# Shaping a nanobody for a halobacterial response regulator

Our target is the response regulator containing CheY-like receiver, AAA-type ATPase, and DNA-binding domain protein, from Halobacteria.

Target sequence: MATSSIDEPRVLIVDDEEPIADLYQHHLSDSYDVRKGYGGEEALEKVDETVDVVLLDRRMPDLSGDEVLTRIRAKDFDCRVVMVTAVNPEADIVEMPFDDYLNKPVEKDTLLDAVAHQLTVRSTARRFRN

Starting nanobody, numbered sequentially along the chain: QVQLVESGGGVVQAGGSLRLSCAASGSDISLYNIAWYRQAPGNVRRLVAAIFRSGGITNYEDSVRGRFTISRDNAENTVSLQMNSLKPEDTAIYYCNVKTYAGRSARSEDSWGQGTQVTVSS

Predicted complex (target, then binder):
Amino acid sequence: MATSSIDEPRVLIVDDEEPIADLYQHHLSDSYDVRKGYGGEEALEKVDETVDVVLLDRRMPDLSGDEVLTRIRAKDFDCRVVMVTAVNPEADIVEMPFDDYLNKPVEKDTLLDAVAHQLTVRSTARRFRN
Amino acid sequence: QVQLVESGGGVVQAGGSLRLSCAASGSDISLYNIAWYRQAPGNVRRLVAAIFRSGGITNYEDSVRGRFTISRDNAENTVSLQMNSLKPEDTAIYYCNVKTYAGRSARSEDSWGQGTQVTVSS
Repeated sequence: MATSSIDEPRVLIVDDEEPIADLYQHHLSDSYDVRKGYGGEEALEKVDETVDVVLLDRRMPDLSGDEVLTRIRAKDFDCRVVMVTAVNPEADIVEMPFDDYLNKPVEKDTLLDAVAHQLTVRSTARRFRN
Repeated sequence: QVQLVESGGGVVQAGGSLRLSCAASGSDISLYNIAWYRQAPGNVRRLVAAIFRSGGITNYEDSVRGRFTISRDNAENTVSLQMNSLKPEDTAIYYCNVKTYAGRSARSEDSWGQGTQVTVSS
């Protein structure tokens, strides 16, 4: 069940391939407040305390998803980060502070399930921190 | 919360094989990213292998790649670590746990079980 908080859950999609970001937005817009960033720098401009879930591509030409993840965590935002990429994880990614990892291509139901799961876990954690 | 119990450890000669099992109760293991960790005496606990929730994507520490295989059996509610070509350097207590960054404060502490001892003699 999606959260029933005061604000609708917000999902930031980050992928430099605009048709992919648009497809994910299309899949998610019936349930969530969706923002898009078409690159790593744009993602950092758009992420803030209001974003609940980030769907983050790893390979982007301006700033990699790995670097974006590092910077998001350095800012101590309470968002969940799901890596979404065509690349199988290498040993160096295993220790990085993401919450899940999806391999492209991602079907609609898989995308919806991943987002819903992260929102459920996030909602519980927010209640206990106050 | 899911509870995870490790088993399958033992004493084995170098070059031998062991299969470790991580059995879940209280929840469905398919809901979690699961990892095996190991801790040698006097060392910190280190990640060995991980299997991600979505699609069974796996990853391995460099020193075990090609020798160890992590797999998930949702019907049996388990995650396994097949360890082949074992070396004395693999001697450690092996733990399984949920791989998560819940809390995002770099203090994502999950409950650790007792682990299962693997001892590889030369």

Every structure and binding outcome here is a computational prediction, and none comes from an assay.

## Variant 1

We begin with the binder mutations T58->N in CDR2 and Y101->H in CDR3, and the pair ranks worse than the start. Neither design can be placed reliably on the target, so contacts offer no explanation. The start remains the current lead.

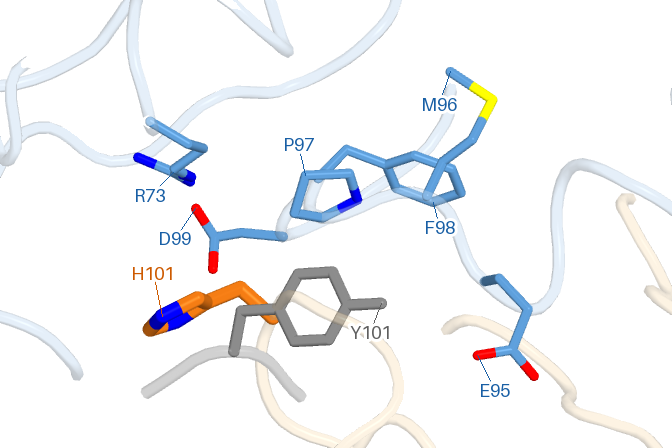
Y101->H near target R73, P97 and D99, with the old side chain gray, the new one orange and target residues blue. Each close-up shows one of several predicted models, with close polar atoms joined by dashes; the discussion ignores those that don't recur across predictions.

## Variant 2

Next come G55->N and I57->V in CDR2, which together are predicted to improve binding. The nanobody now takes a definite position, with its V57 against target P89, Y101 and N103, while N55 finds no lasting partner. The smaller valine may fit that patch better, but we cannot separate the two mutations. Both enter the current lead.

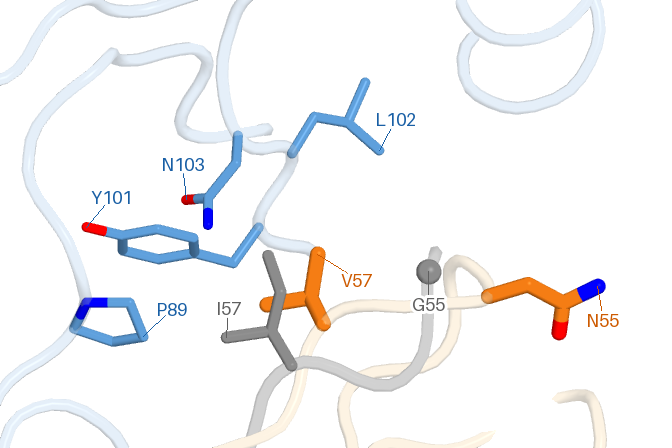
I57->V and G55->N beside target P89, Y101, L102 and N103.

## Variant 3

With N33->D in CDR1 and S54->T in CDR2, predicted affinity decreases sharply. In the current lead, N33 hydrogen-bonds to the backbone of target D99, while S54 bonds to target D100 and rests on target L102. The variant has no dependable placement. Plausibly, aspartate is repelled by this acidic stretch, or threonine's extra methyl group crowds it.

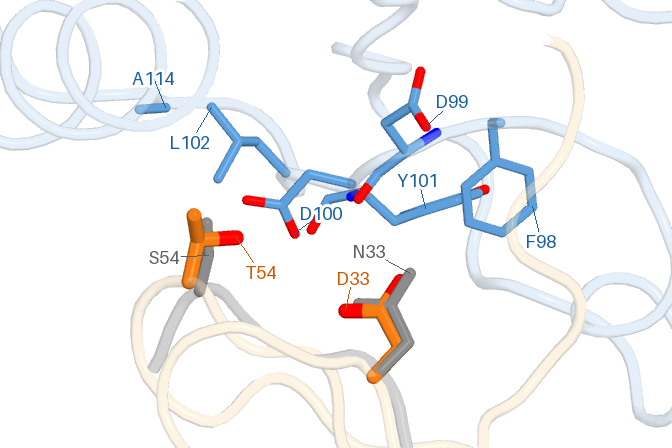
S54->T and N33->D, laid onto the earlier design's pose, near target D99, D100 and L102.

## Variant 4

Now take A35->Q, F52->A, N59->Q and G103->F, spread over all three loops. The variant ranks far worse, and its position becomes uncertain.

Consider what it gives up. Binder F52 lies against a hydrophobic patch of target P89, V94, F98 and Y101, which alanine is too small to cover. Binder N59 bonds to the backbone of target E90 and A91, where a longer amide might miss. A35 and G103 have no regular partners, though bulk there could also hurt.

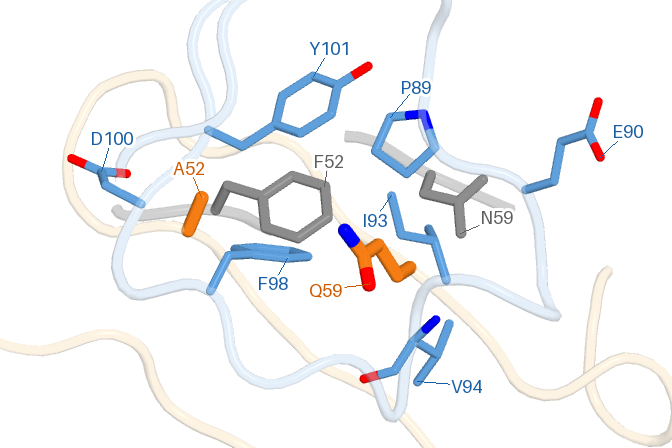
N59->Q and F52->A among target P89, E90, V94, F98 and Y101.

## Variant 5

Combining L31->H, S54->R, N59->I and Y101->E is expected to reduce affinity greatly. In the current lead, L31 grazes target H117, Y101 leans on target R73, and S54 and N59 supply hydrogen bonds. Replacing those two compact polar side chains may be costly, but without a trustworthy structure for the variant we cannot assign blame.

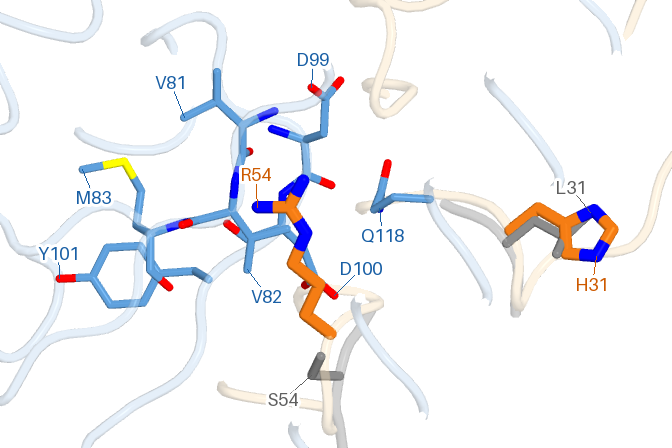
S54->R and L31->H, overlaid on the earlier design's pose, near target D99, D100, Y101 and Q118.

## Variant 6

What about exchanging leucine and phenylalanine, with L31->F and F52->L? This nanobody is far less likely to bind, by the model, and loses its clear placement. Both substitutes for binder F52 have now accompanied large setbacks, suggesting that the hydrophobic patch prefers a broad aromatic ring. The added bulk near target H117 could contribute too.

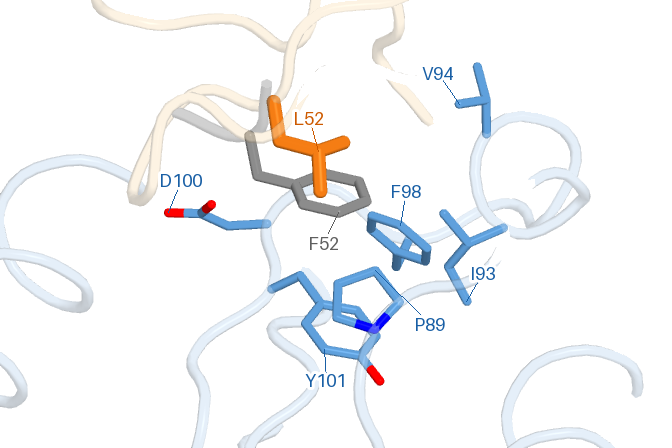
F52->L facing target P89, V94, F98 and Y101.

## Variant 7

We move to CDR3 with T100->L, A102->L, S105->G and S108->A, and predicted affinity increases substantially. Of the old residues, only A102 even brushes the target, at D99. Now the binder shifts, and both leucines settle on target A125 and F128. Binder L102 also lies against target R129 and bonds to it through its own backbone. G105 and A108 only skim target D76 and F128, respectively.

Elsewhere, the backbones of binder L31 and Y101 gain hydrogen bonds to target H117 and R80, while N59 loses its bond to target E90. Covering a hydrophobic helix face is the likeliest benefit, although no mutation is tested alone. We carry all four forward.

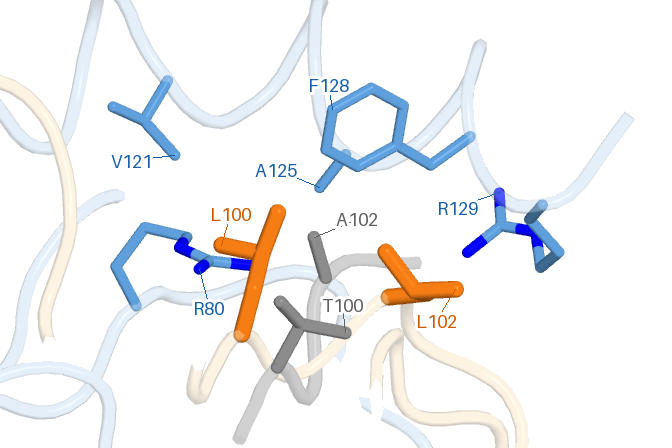
A102->L and T100->L beside target A125, F128 and R129.

## Variant 8

V57->Q with L102->I ranks worse than the current lead. Isoleucine preserves the leucine's contacts on the target helix. Glutamine, however, only brushes target P89 and N103, where valine sits snugly, and binder N55 slips off target L102. I read that as a preference for a compact nonpolar residue at 57, though isoleucine's shape may also matter.

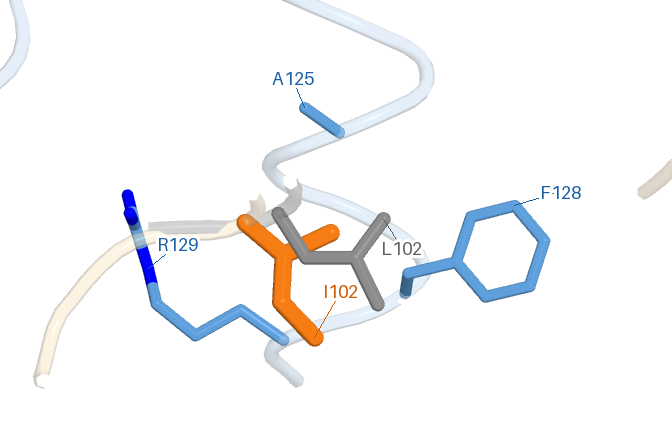
L102->I against target A125, F128 and R129.

## Variant 9

Two aromatic mutations, N55->F and R104->W, are predicted to impair binding. Binder F55 keeps target L102 and adds T110. Tryptophan meets target D78 and R129 and removes a close pairing of positive charges, but gives up R104's packing and backbone hydrogen bond with target D76. Binder K99 and R107 also lose their bonds to target E95. Those losses may outweigh the new contacts.

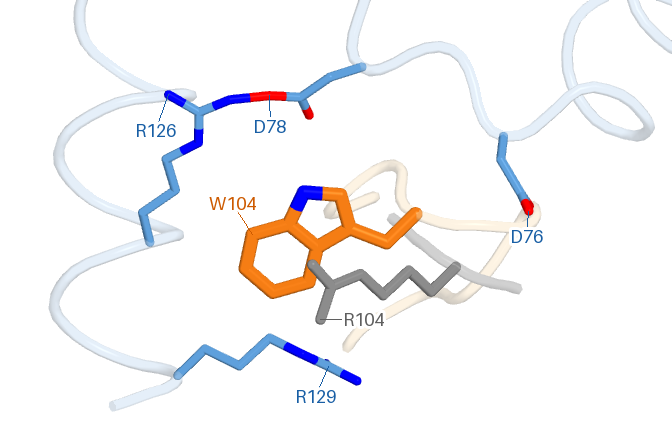
R104->W near target D76, D78 and R129.

## Variant 10

Here we try Y101->F and R104->L in CDR3, and the result ranks far worse. Phenylalanine retains tyrosine's contacts with target R73, R80 and P97. Leucine still touches target D76, but the hydrogen bond there disappears, as does the contact with target R129. Farther away, binder F52 leaves target V94. Again, removing the apparent charge conflict brings no net gain.

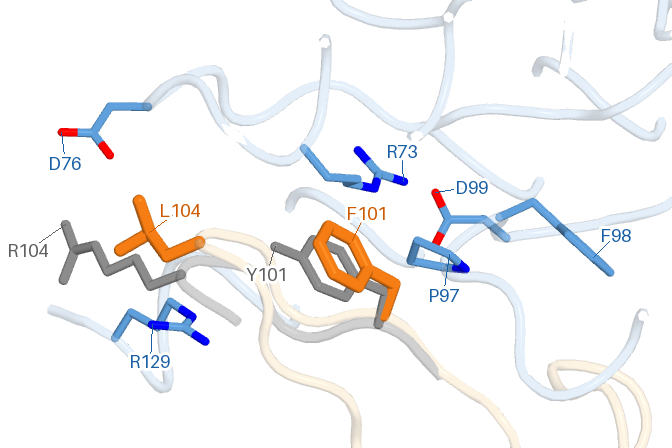
Y101->F and R104->L with target R73, D76, P97 and R129.

## Variant 11

Further along CDR3, R107->E and D110->E are expected to enhance affinity greatly. Yet neither glutamate makes a persistent target contact, and R107's hydrogen bond to the backbone of target E95 is gone.

Look instead at the surroundings. Binder Y37, in the framework, now bonds to target E95 as binder K99 loses its salt bridge there. Binder F52 gains target P89, and L100 gains target T124. The benefit may be indirect, through loop shape or overall charge, but the contacts do not settle it. Both mutations join the current lead.

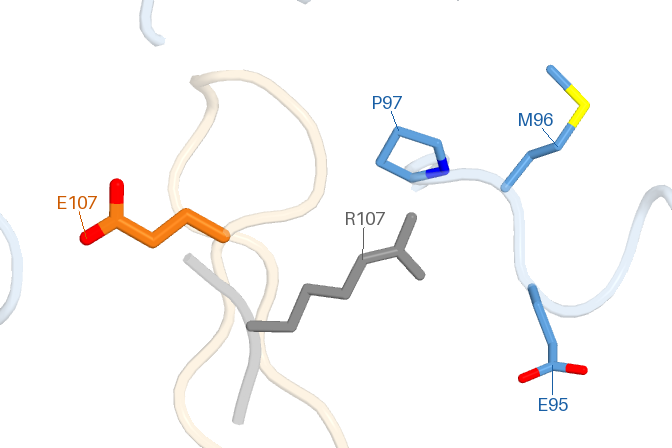
R107->E near target E95, M96 and P97.

## Variant 12

The set A50->G, L102->T, G103->F and G105->F makes the nanobody much less likely to bind, by the model. Threonine only grazes the helix where leucine covers target A125 and F128, and G50 loses a faint touch on target V94. The phenylalanines find target R73, A125 and R129, but G105's backbone bond with target R73 vanishes. Perhaps this loop needs both its leucine and its flexible glycines.

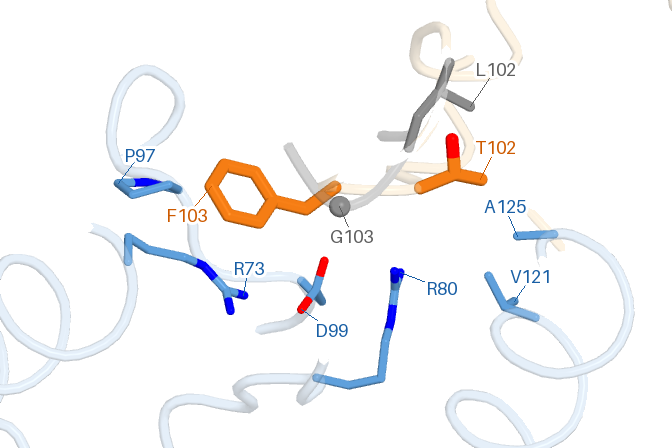
L102->T and G103->F, with the old binder laid onto the new pose, near target R73, R80, V121 and A125.

## Variant 13

With Y101->H and R104->G, predicted affinity decreases steeply. Histidine maintains the contacts with target R80 and P97, whereas glycine cannot reproduce arginine's packing against target D76 and R129. Binder L100 also lifts off target T124, A125 and F128, so one or both original residues may help hold CDR3 against the helix.

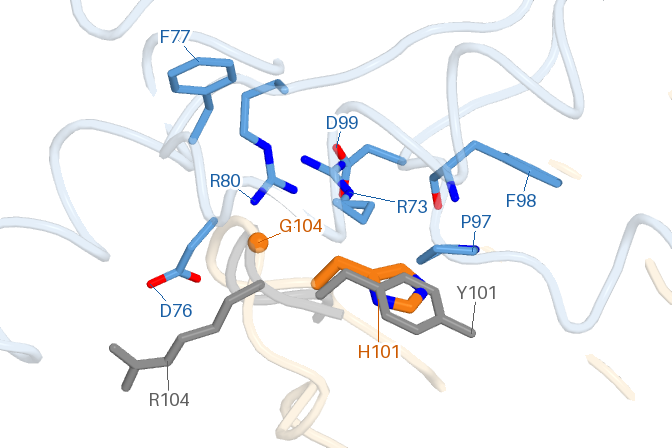
Y101->H and R104->G among target D76, F77, R80 and P97.

## Variant 14

Back in CDR1 and CDR2, N33->H and N59->L are predicted to impair binding severely. Histidine keeps the bond to the backbone of target D99 and even adds packing on target F98 and D99. Leucine rests on target E90 and A91, but cannot make asparagine's hydrogen bond to the P89 backbone. That loss may matter, as may binder L31 leaving target H117 and F52 leaving target V94.

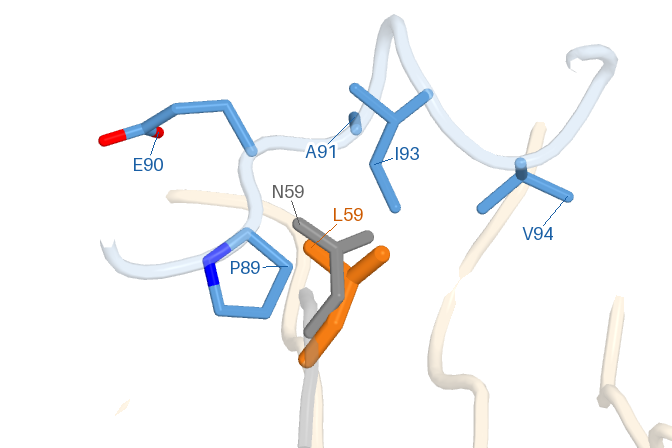
N59->L beside target P89, E90, A91 and V94.

## Variant 15

Y101->R paired with G103->P ranks far worse. Arginine preserves the contacts with target R80 and P97, but brings a positive charge close to target R73. Proline, like the glycine it replaces, touches the target only lightly, yet it restricts the backbone. Repulsion or a distorted loop could explain the drop, and binder L31, F52 and L100 each lose a contact.

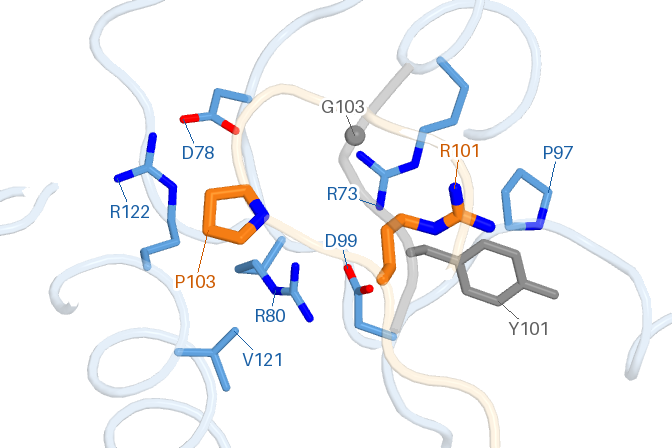
Y101->R and G103->P near target R73, D78, R80 and P97.

## Variant 16

Now consider N55->T, L100->Y, R104->S and G105->D, which together are expected to reduce affinity greatly. All four positions fall back to glancing contact. Threonine loosens from target L102, and tyrosine fails to reproduce leucine's fit on target T124, A125 and F128. Serine and aspartate lose the bonds to the backbones of target R129 and R73, respectively. The damage is probably shared, and the current lead stands.

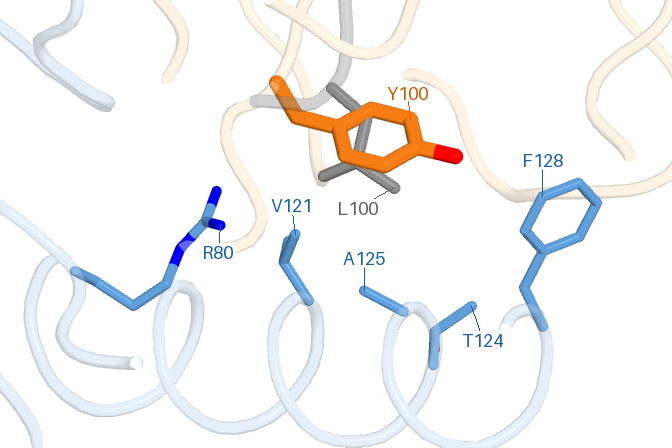
L100->Y beside target R80, T124, A125 and F128.

## What this target wants

The best design overall is variant 11, which ranks far better than the start. It carries G55->N, I57->V, T100->L, A102->L, S105->G, R107->E, S108->A and D110->E.

Its sequence: QVQLVESGGGVVQAGGSLRLSCAASGSDISLYNIAWYRQAPGNVRRLVAAIFRSNGVTNYEDSVRGRFTISRDNAENTVSLQMNSLKPEDTAIYYCNVKLYLGRGAEAEESWGQGTQVTVSS

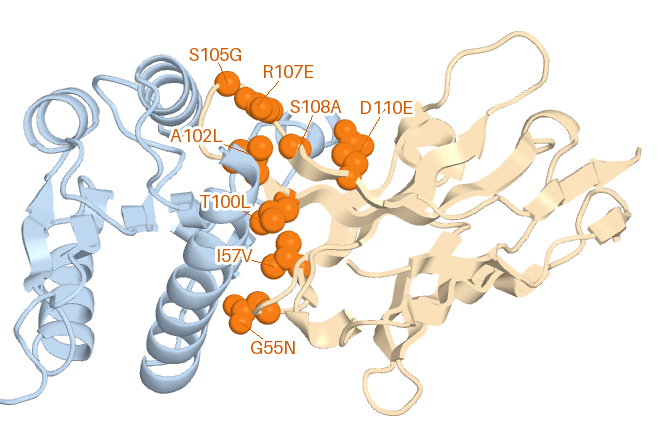
The whole final complex, with the target pale blue, the binder pale orange and side chains that differ from the start as orange spheres.

So what should you take home? Every variant combines mutations, so preferences at single positions are inferences. The predictions favor covering two hydrophobic surfaces. Binder F52, an aromatic ring, and the compact V57 share the patch around target P89 and Y101. Leucines at binder 100 and 102 cover the target helix around A125 and F128.

Around these, the predictions favor small polar side chains at binder N33, S54 and N59, which hydrogen-bond to target D99, D100 and P89, respectively. Binder Y37 and R53 add polar links to target E95 and D113, though neither is varied here. In CDR3, the favored pattern is tyrosine at 101, arginine at 104, glycines at 103 and 105, and glutamates at 107 and 110.

The predictions argue against shrinking binder F52, replacing those small polar residues, removing R104, or putting bulky or rigid residues in place of those glycines. They also counsel caution about chasing one new contact, because several variants gain one while loosening the rest of the interface.